Mutational analysis of a nanobody designed against ribonuclease HI

The starting design was a 119-residue nanobody (VHH) modeled against ribonuclease HI from Methanomicrobiales, where it sat across a helical face and the neighboring strands and loops. All structures and binding outcomes described here were predicted in silico, and none was measured.

Target sequence: MSPVLETDGHEDWQVMRGMVLHGYTDGASRGNPGQAACACVLVDTDGKVVATVARVIGIRTNNEAEYQAVIDALNTAGALSATRITVCSDSQLVVRQLRGEYRVRKAHLLELHARVKDLERQFLSVEYRSVGRSDPWIRMADRLCNEALDSANT

Starting design: QVQLQESGGGLVQAGGSLRLSCAASGSISSFNIMGWYRQAPGKLRELVAAIFNDGGTNYADSVKGRFTISRDNAKNTVYLQMNSLKAEDTAVYYCNAVRIRRGQLDQYWGQGTQVTVSS

The predicted pose of the binder on its target:
Amino acid sequence: MSPVLETDGHEDWQVMRGMVLHGYTDGASRGNPGQAACACVLVDTDGKVVATVARVIGIRTNNEAEYQAVIDALNTAGALSATRITVCSDSQLVVRQLRGEYRVRKAHLLELHARVKDLERQFLSVEYRSVGRSDPWIRMADRLCNEALDSANT
Amino acid sequence: QVQLQESGGGLVQAGGSLRLSCAASGSISSFNIMGWYRQAPGKLRELVAAIFNDGGTNYADSVKGRFTISRDNAKNTVYLQMNSLKAEDTAVYYCNAVRIRRGQLDQYWGQGTQVTVSS
Repeated sequence: MSPVLETDGHEDWQVMRGMVLHGYTDGASRGNPGQAACACVLVDTDGKVVATVARVIGIRTNNEAEYQAVIDALNTAGALSATRITVCSDSQLVVRQLRGEYRVRKAHLLELHARVKDLERQFLSVEYRSVGRSDPWIRMADRLCNEALDSANT
Repeated sequence: QVQLQESGGGLVQAGGSLRLSCAASGSISSFNIMGWYRQAPGKLRELVAAIFNDGGTNYADSVKGRFTISRDNAKNTVYLQMNSLKAEDTAVYYCNAVRIRRGQLDQYWGQGTQVTVSS
């Protein structure tokens, strides 16, 4: 024996189990470029929605709006003190660029990509997953985007 | 405030069938999504099936071909038909409903119903 005991590993194990979130993101533009919005739905491991964000972002391309939605998800998750986040998007391009599988060539996207990489540092882990359009939370993020755009036009 | 009440759970032998019902205290036609989640002891809660207001559906891979979600707007009820049940389907099953109004997302949960599949 030992010990005694002390088990700093025990306390480390509990710290490493902190809050885990999934962020479901969508960006939309009416025209490409056009009036754009971004949205995200943050969901915990019990399936409960813990936050939503939806806002207009001015004249942007679709891909710029998608990147802005990721930025909003990471900012919101960080404000909630999440330690791990999986970002889910139906944009294979953005997911592959953020995973390092595709190059980012356009200057506007490079700047947004760099902002995402800076925000990643506040988490123990960040994952990016491509999900289908029939995913329930992706459909809700899409609805939030469209409602933001509809409200701005009235 | 909408209340959701699950029923139809119980003990069933492997290979058997159960039909779960989720009765809402108000109209379900206003919800964008209704669905079922499940949680087995020691595991995270997971989506099982969802039905959208346009009639589209989404299923977890582990239940595709065995489970069917449907709804009856006149009875304000969503159903989960579970066929070819396996021991790994043992869990508490929760009804869930989601709607967005004026940019606000509302989410409602039932209290759950136990499904136990015996070998």

Residues are numbered sequentially along each chain, not by an antibody scheme. Binder N32 and I33 in CDR1 and V98 and I100 in CDR3 surrounded target M140. In CDR2, F52 and D54 met target R139, while N58 hydrogen-bonded to target S134. Further along CDR3, G103 reached target E147, and L105 rested on target V49 and T52. Binder Q107 and framework residues L44, R45 and W109 lined the target loop from T45 to V49.

1. Predicted affinity following I100->K turned out far lower than that of the starting design. The CDR3 isoleucine had lain against target M140, R143 and L144, whereas the lysine variant could not be placed reliably. A positive charge was probably ill suited to a largely nonpolar site bordered by an arginine. The starting design remained the incumbent.

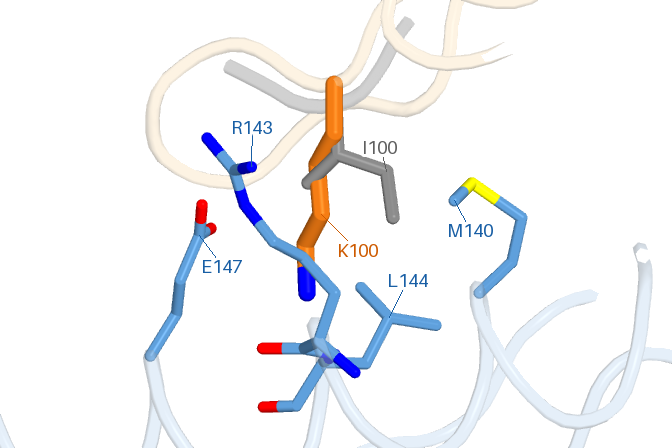
I100->K overlaid on the earlier pose, with the old side chain in gray, the new one in orange, and target M140, R143, L144 and E147 in blue. The close-ups each come from a single predicted structure, whose polar contacts are dashed; the text follows the consensus of the predictions, so the two can differ.

2. When N32->D/I100->V was modeled, the complex was stabilized. Binder D32 kept the asparagine's contact with target M140 and added a salt bridge to R143. The smaller V100 still touched target M140, R143 and L144, and its backbone now hydrogen-bonded to R143. The backbone of binder R102 also gained a hydrogen bond to target E147. Charge pairing and a closer fit of CDR3 may both have helped, but their effects were not separated. The double mutant became the incumbent.

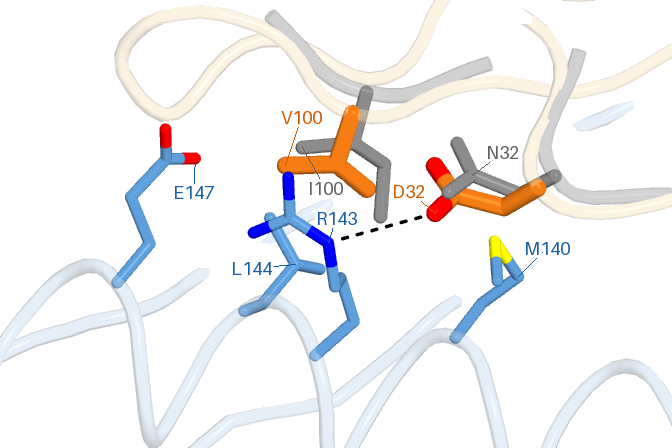
N32->D/I100->V beside target M140, R143, L144 and E147.

3. Introduced into this binder, D32->G was a severe setback for predicted binding. Glycine removed the side chain that had touched target M140 and paired with R143, and no dependable binding mode emerged. The loss of these interactions, perhaps with added flexibility in CDR1, was the likely cause. D32 was retained.

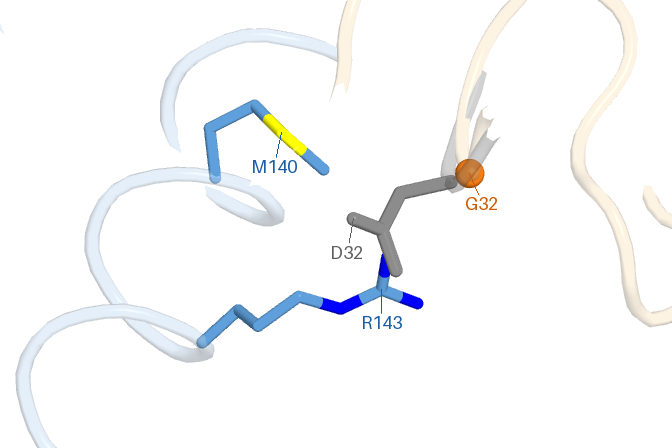
D32->G with target M140 and R143.

4. D54->T/N58->L was predicted to leave the binder holding the target much less tightly. In the incumbent's CDR2, D54 formed a salt bridge with target R139, and N58 hydrogen-bonded to the backbone and side chain of target S134. Threonine lacks the charge and leucine the polar group for these roles, and the variant's placement was uncertain. Either mutation or both could have been responsible, and neither was kept.

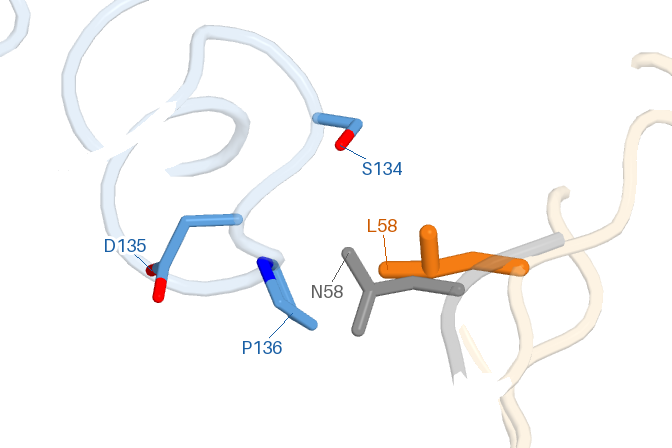
N58->L near target S134, D135 and P136.

5. Computed affinity following F52->L/V100->I came out lower. Binder L52 still met target R139 but no longer reached P136. I100 kept contact with target M140, R143 and L144 but lacked the valine's backbone hydrogen bond to R143. Elsewhere, binder Y37 came against target G47, while binder L47 left P136 and N58 lost its hydrogen bonds to S134. This suggested a shift in how the nanobody sat, which could not be assigned to either mutation alone. The incumbent stood.

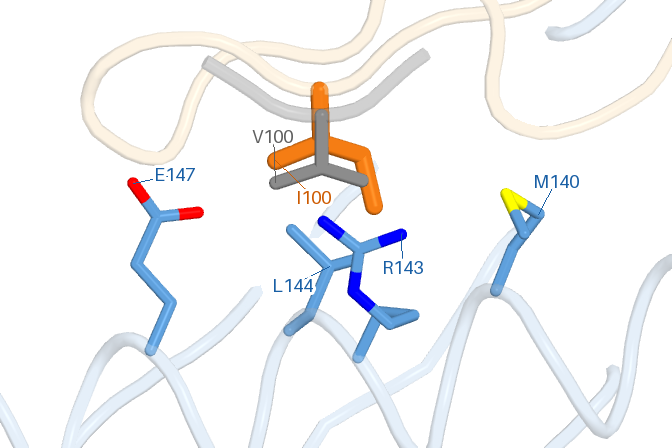
V100->I among target M140, R143, L144 and E147.

6. When V98->L was modeled, the complex became more stable. Both side chains at this CDR3 position lay against target W137 and M140, so the longer leucine plausibly filled the same hydrophobic site better. The surroundings also adjusted: binder I33 reached target R139, framework Q39 hydrogen-bonded to target D46, and binder Q107 settled against target V49. In exchange, binder F52 left P136, L105 left V49, and N58 gave up its bond to the S134 side chain. L98 was carried forward.

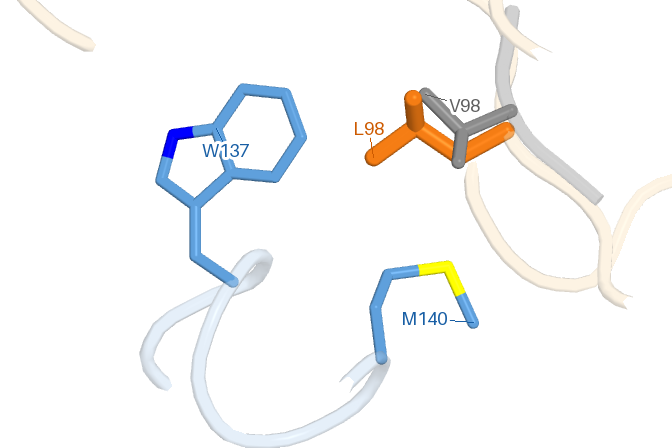
V98->L against target W137 and M140.

7. Introduced into the new incumbent, D32->E was an improvement for predicted binding. Like the aspartate, the glutamate touched target M140 and R143 and formed a salt bridge with the latter, so the contacts alone did not explain the gain. Its extra methylene may have allowed a more relaxed geometry for the ion pair. E32 joined the incumbent.

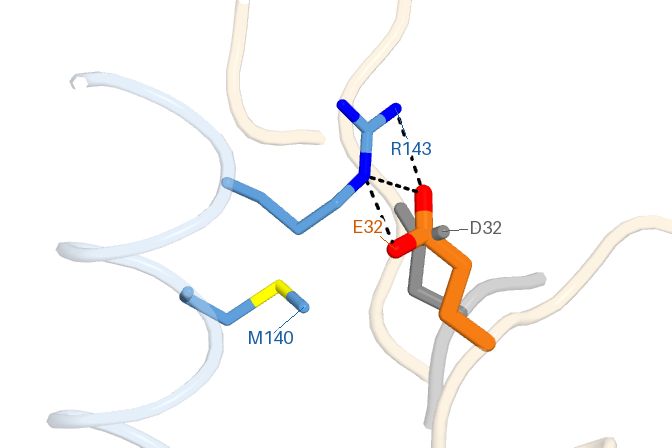
D32->E beside target M140 and R143.

8. F52->L/R101->K probably left the binder much less tightly bound, according to the prediction. Binder F52 had spanned target S134 and R139, whereas leucine met only R139. In CDR3, R101 had grazed target E147, and lysine made no persistent contact. These modest losses did not readily account for so large a decline. Both mutations were discarded.

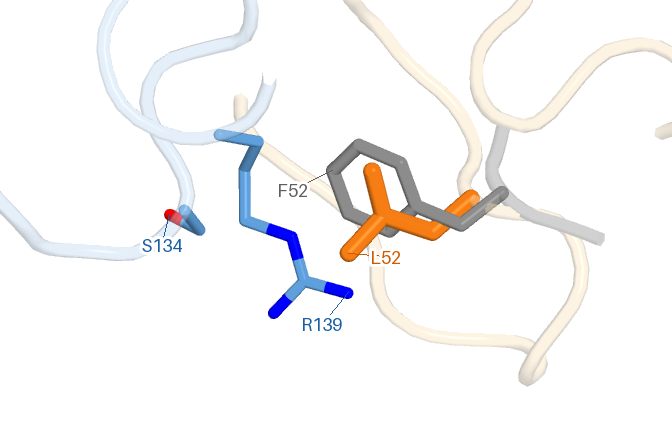
F52->L with target S134 and R139.

9. Predicted affinity following V100->I/L105->F turned out far lower. Isoleucine again lacked the backbone hydrogen bond to target R143, and it also lost the valine's contact with E147. Binder L105 had lain on target V41, T52 and M140; phenylalanine kept the last two but exchanged V41 for V49. Binder I33 also parted from target R139. The added bulk may have displaced CDR3, although the share of each mutation was unresolved. The incumbent was unchanged.

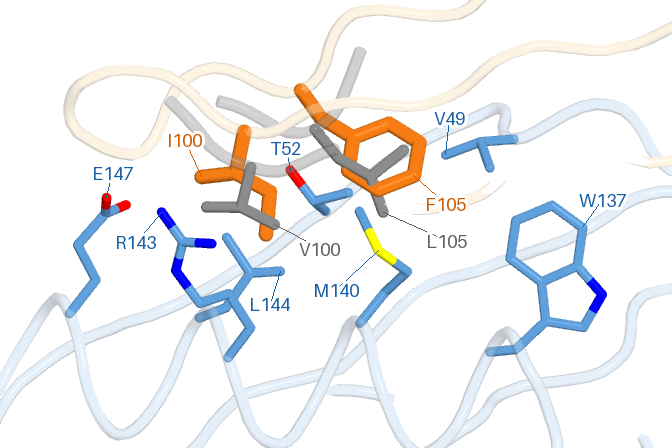
V100->I/L105->F with target V49, T52, W137, M140, R143, L144 and E147.

10. When F52->L was modeled alone, the complex was destabilized. Leucine preserved the contact with target R139 but not that with S134. The aromatic ring probably covered this surface better and offered a flat face that suits a neighboring arginine. The penalty was clear, though smaller than with R101->K added in step 8. F52 stayed.

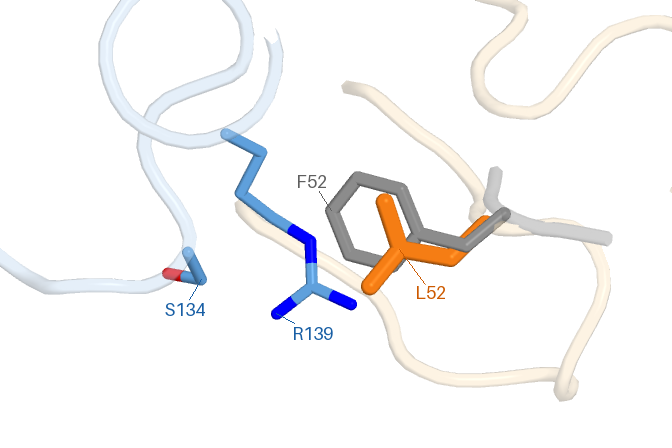
F52->L beside target S134 and R139.

11. Placed in the incumbent, E32->R was a major setback for computed binding. The glutamate had rested on target M140 and paired with R143, while the arginine variant found no convincing position on the target. Repulsion from R143 was the natural inference, consistent with the advantage of aspartate over glycine in step 3. E32 was kept.

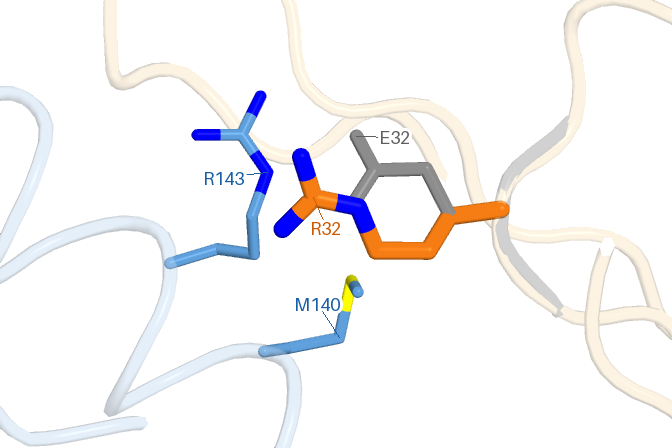
E32->R overlaid on the earlier pose, with target M140 and R143.

12. I33->A was expected to leave the binder holding the target about as tightly as before. The CDR1 isoleucine had contacted target P136, R139 and M140, whereas alanine only brushed P136 and M140. Binder E32 also lost contact with M140, but binder F52 regained P136, which may have compensated. Despite its broad contacts, the larger side chain appeared dispensable. With no gain, the incumbent kept I33.

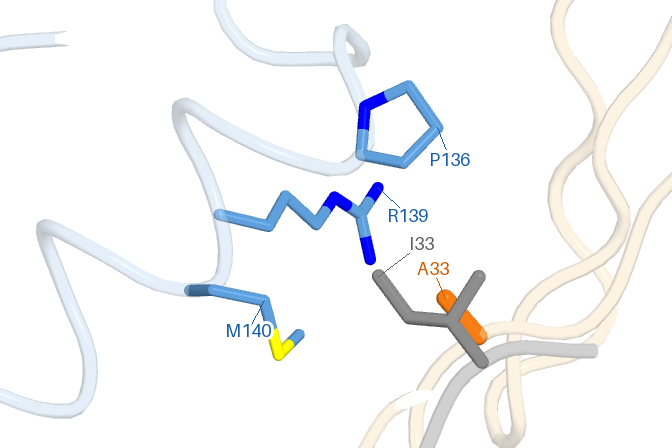
I33->A with target P136, R139 and M140.

13. Predicted affinity following R101->K alone was essentially unchanged. Arginine and lysine each made only glancing contact with target E147, so this charge-conserving mutation at the rim altered little. Its neutrality left the extra decline in step 8 unexplained, unless the two mutations there interacted. R101 remained.

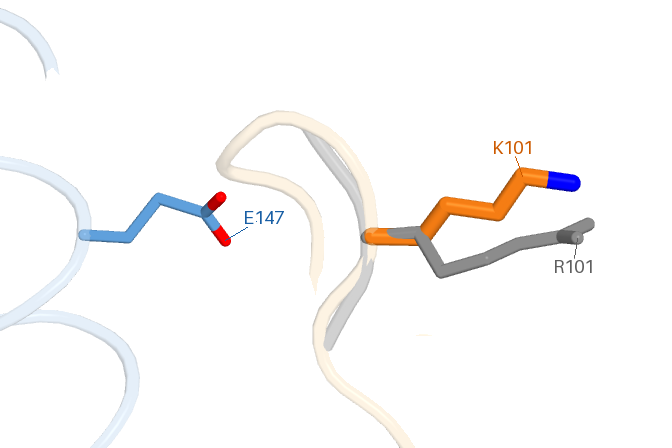
R101->K near target E147.

14. When E32->D/R101->K was modeled, the complex lost stability. Binder D32 retained the contacts with target M140 and R143, including the salt bridge, while K101 had no lasting contact in place of the arginine's light touch on E147. Because R101->K alone had been neutral and glutamate had outperformed aspartate in step 7, the shorter acid was the likelier cause. Neither mutation was adopted.

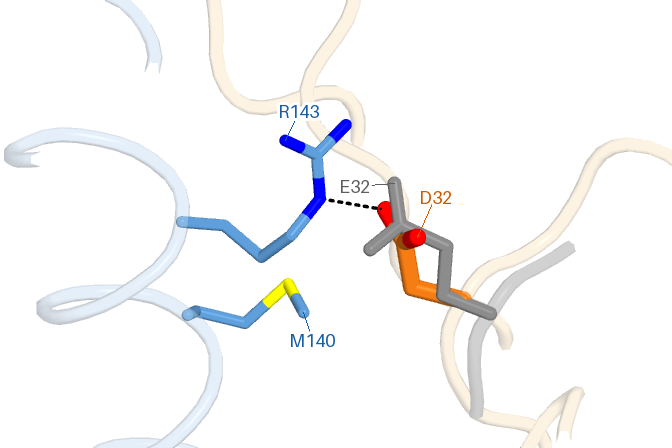
E32->D with target M140 and R143.

15. Introduced into this binder, L105->E was a large setback for predicted binding. The CDR3 leucine had bridged target V41 and T52 on the strands and M140 on the helix, and the glutamate variant had no well-defined placement. Burying a carboxylate in this mostly nonpolar site was probably too costly. L105 was retained.

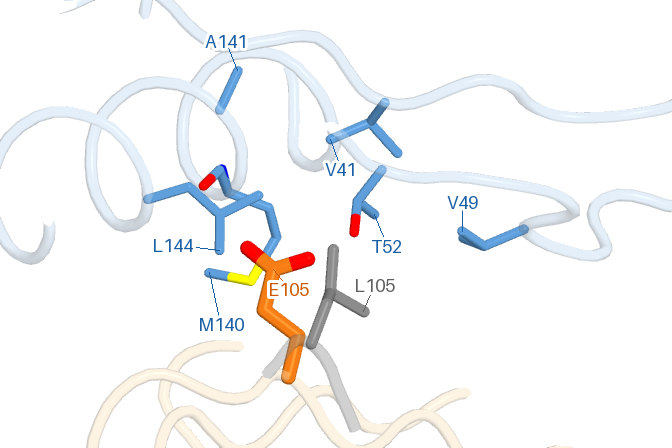
L105->E overlaid on the earlier pose, with target V41, V49, T52, M140, A141 and L144.

The best design overall was the incumbent established in step 7, which carried N32->E/V98->L/I100->V relative to the start. It was predicted to bind far better than the starting design, and its interface was modeled with confidence.

Final design: QVQLQESGGGLVQAGGSLRLSCAASGSISSFEIMGWYRQAPGKLRELVAAIFNDGGTNYADSVKGRFTISRDNAKNTVYLQMNSLKAEDTAVYYCNALRVRRGQLDQYWGQGTQVTVSS

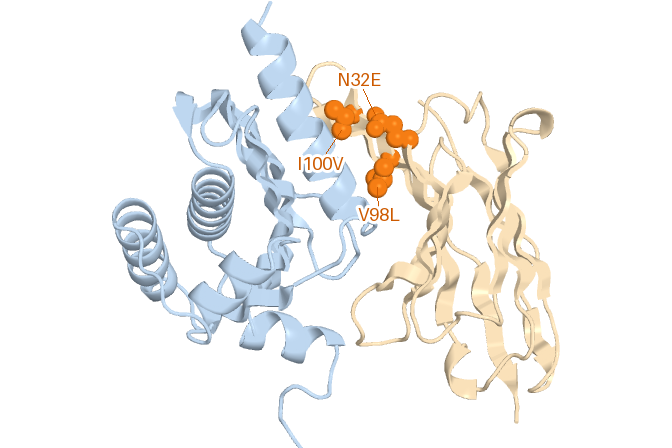
The whole final complex, with the target in pale blue, the binder in pale orange, and the side chains that differ from the start as orange spheres.

The predictions favored a binder that surrounded target M140 with well-sized aliphatic side chains and placed an acid beside target R143. At binder position 32, glutamate was preferred to aspartate. Leucine outperformed valine at position 98, against target W137 and M140, and also suited position 105, over target V41 and T52. The best designs had valine at position 100, with a backbone hydrogen bond to target R143, although valine and isoleucine were never compared in isolation. In CDR2, phenylalanine was preferred to leucine at position 52, beside target S134 and R139. Keeping the polar D54 and N58 was favored as a pair, though only N58 retained a contact in the final interface. Binder positions 33 and 101 tolerated alanine and lysine, respectively, as single mutations, and the framework contacts went untested. The predictions argued most clearly against glycine or arginine at position 32, lysine at 100, glutamate at 105, and enlarging positions 100 and 105 together.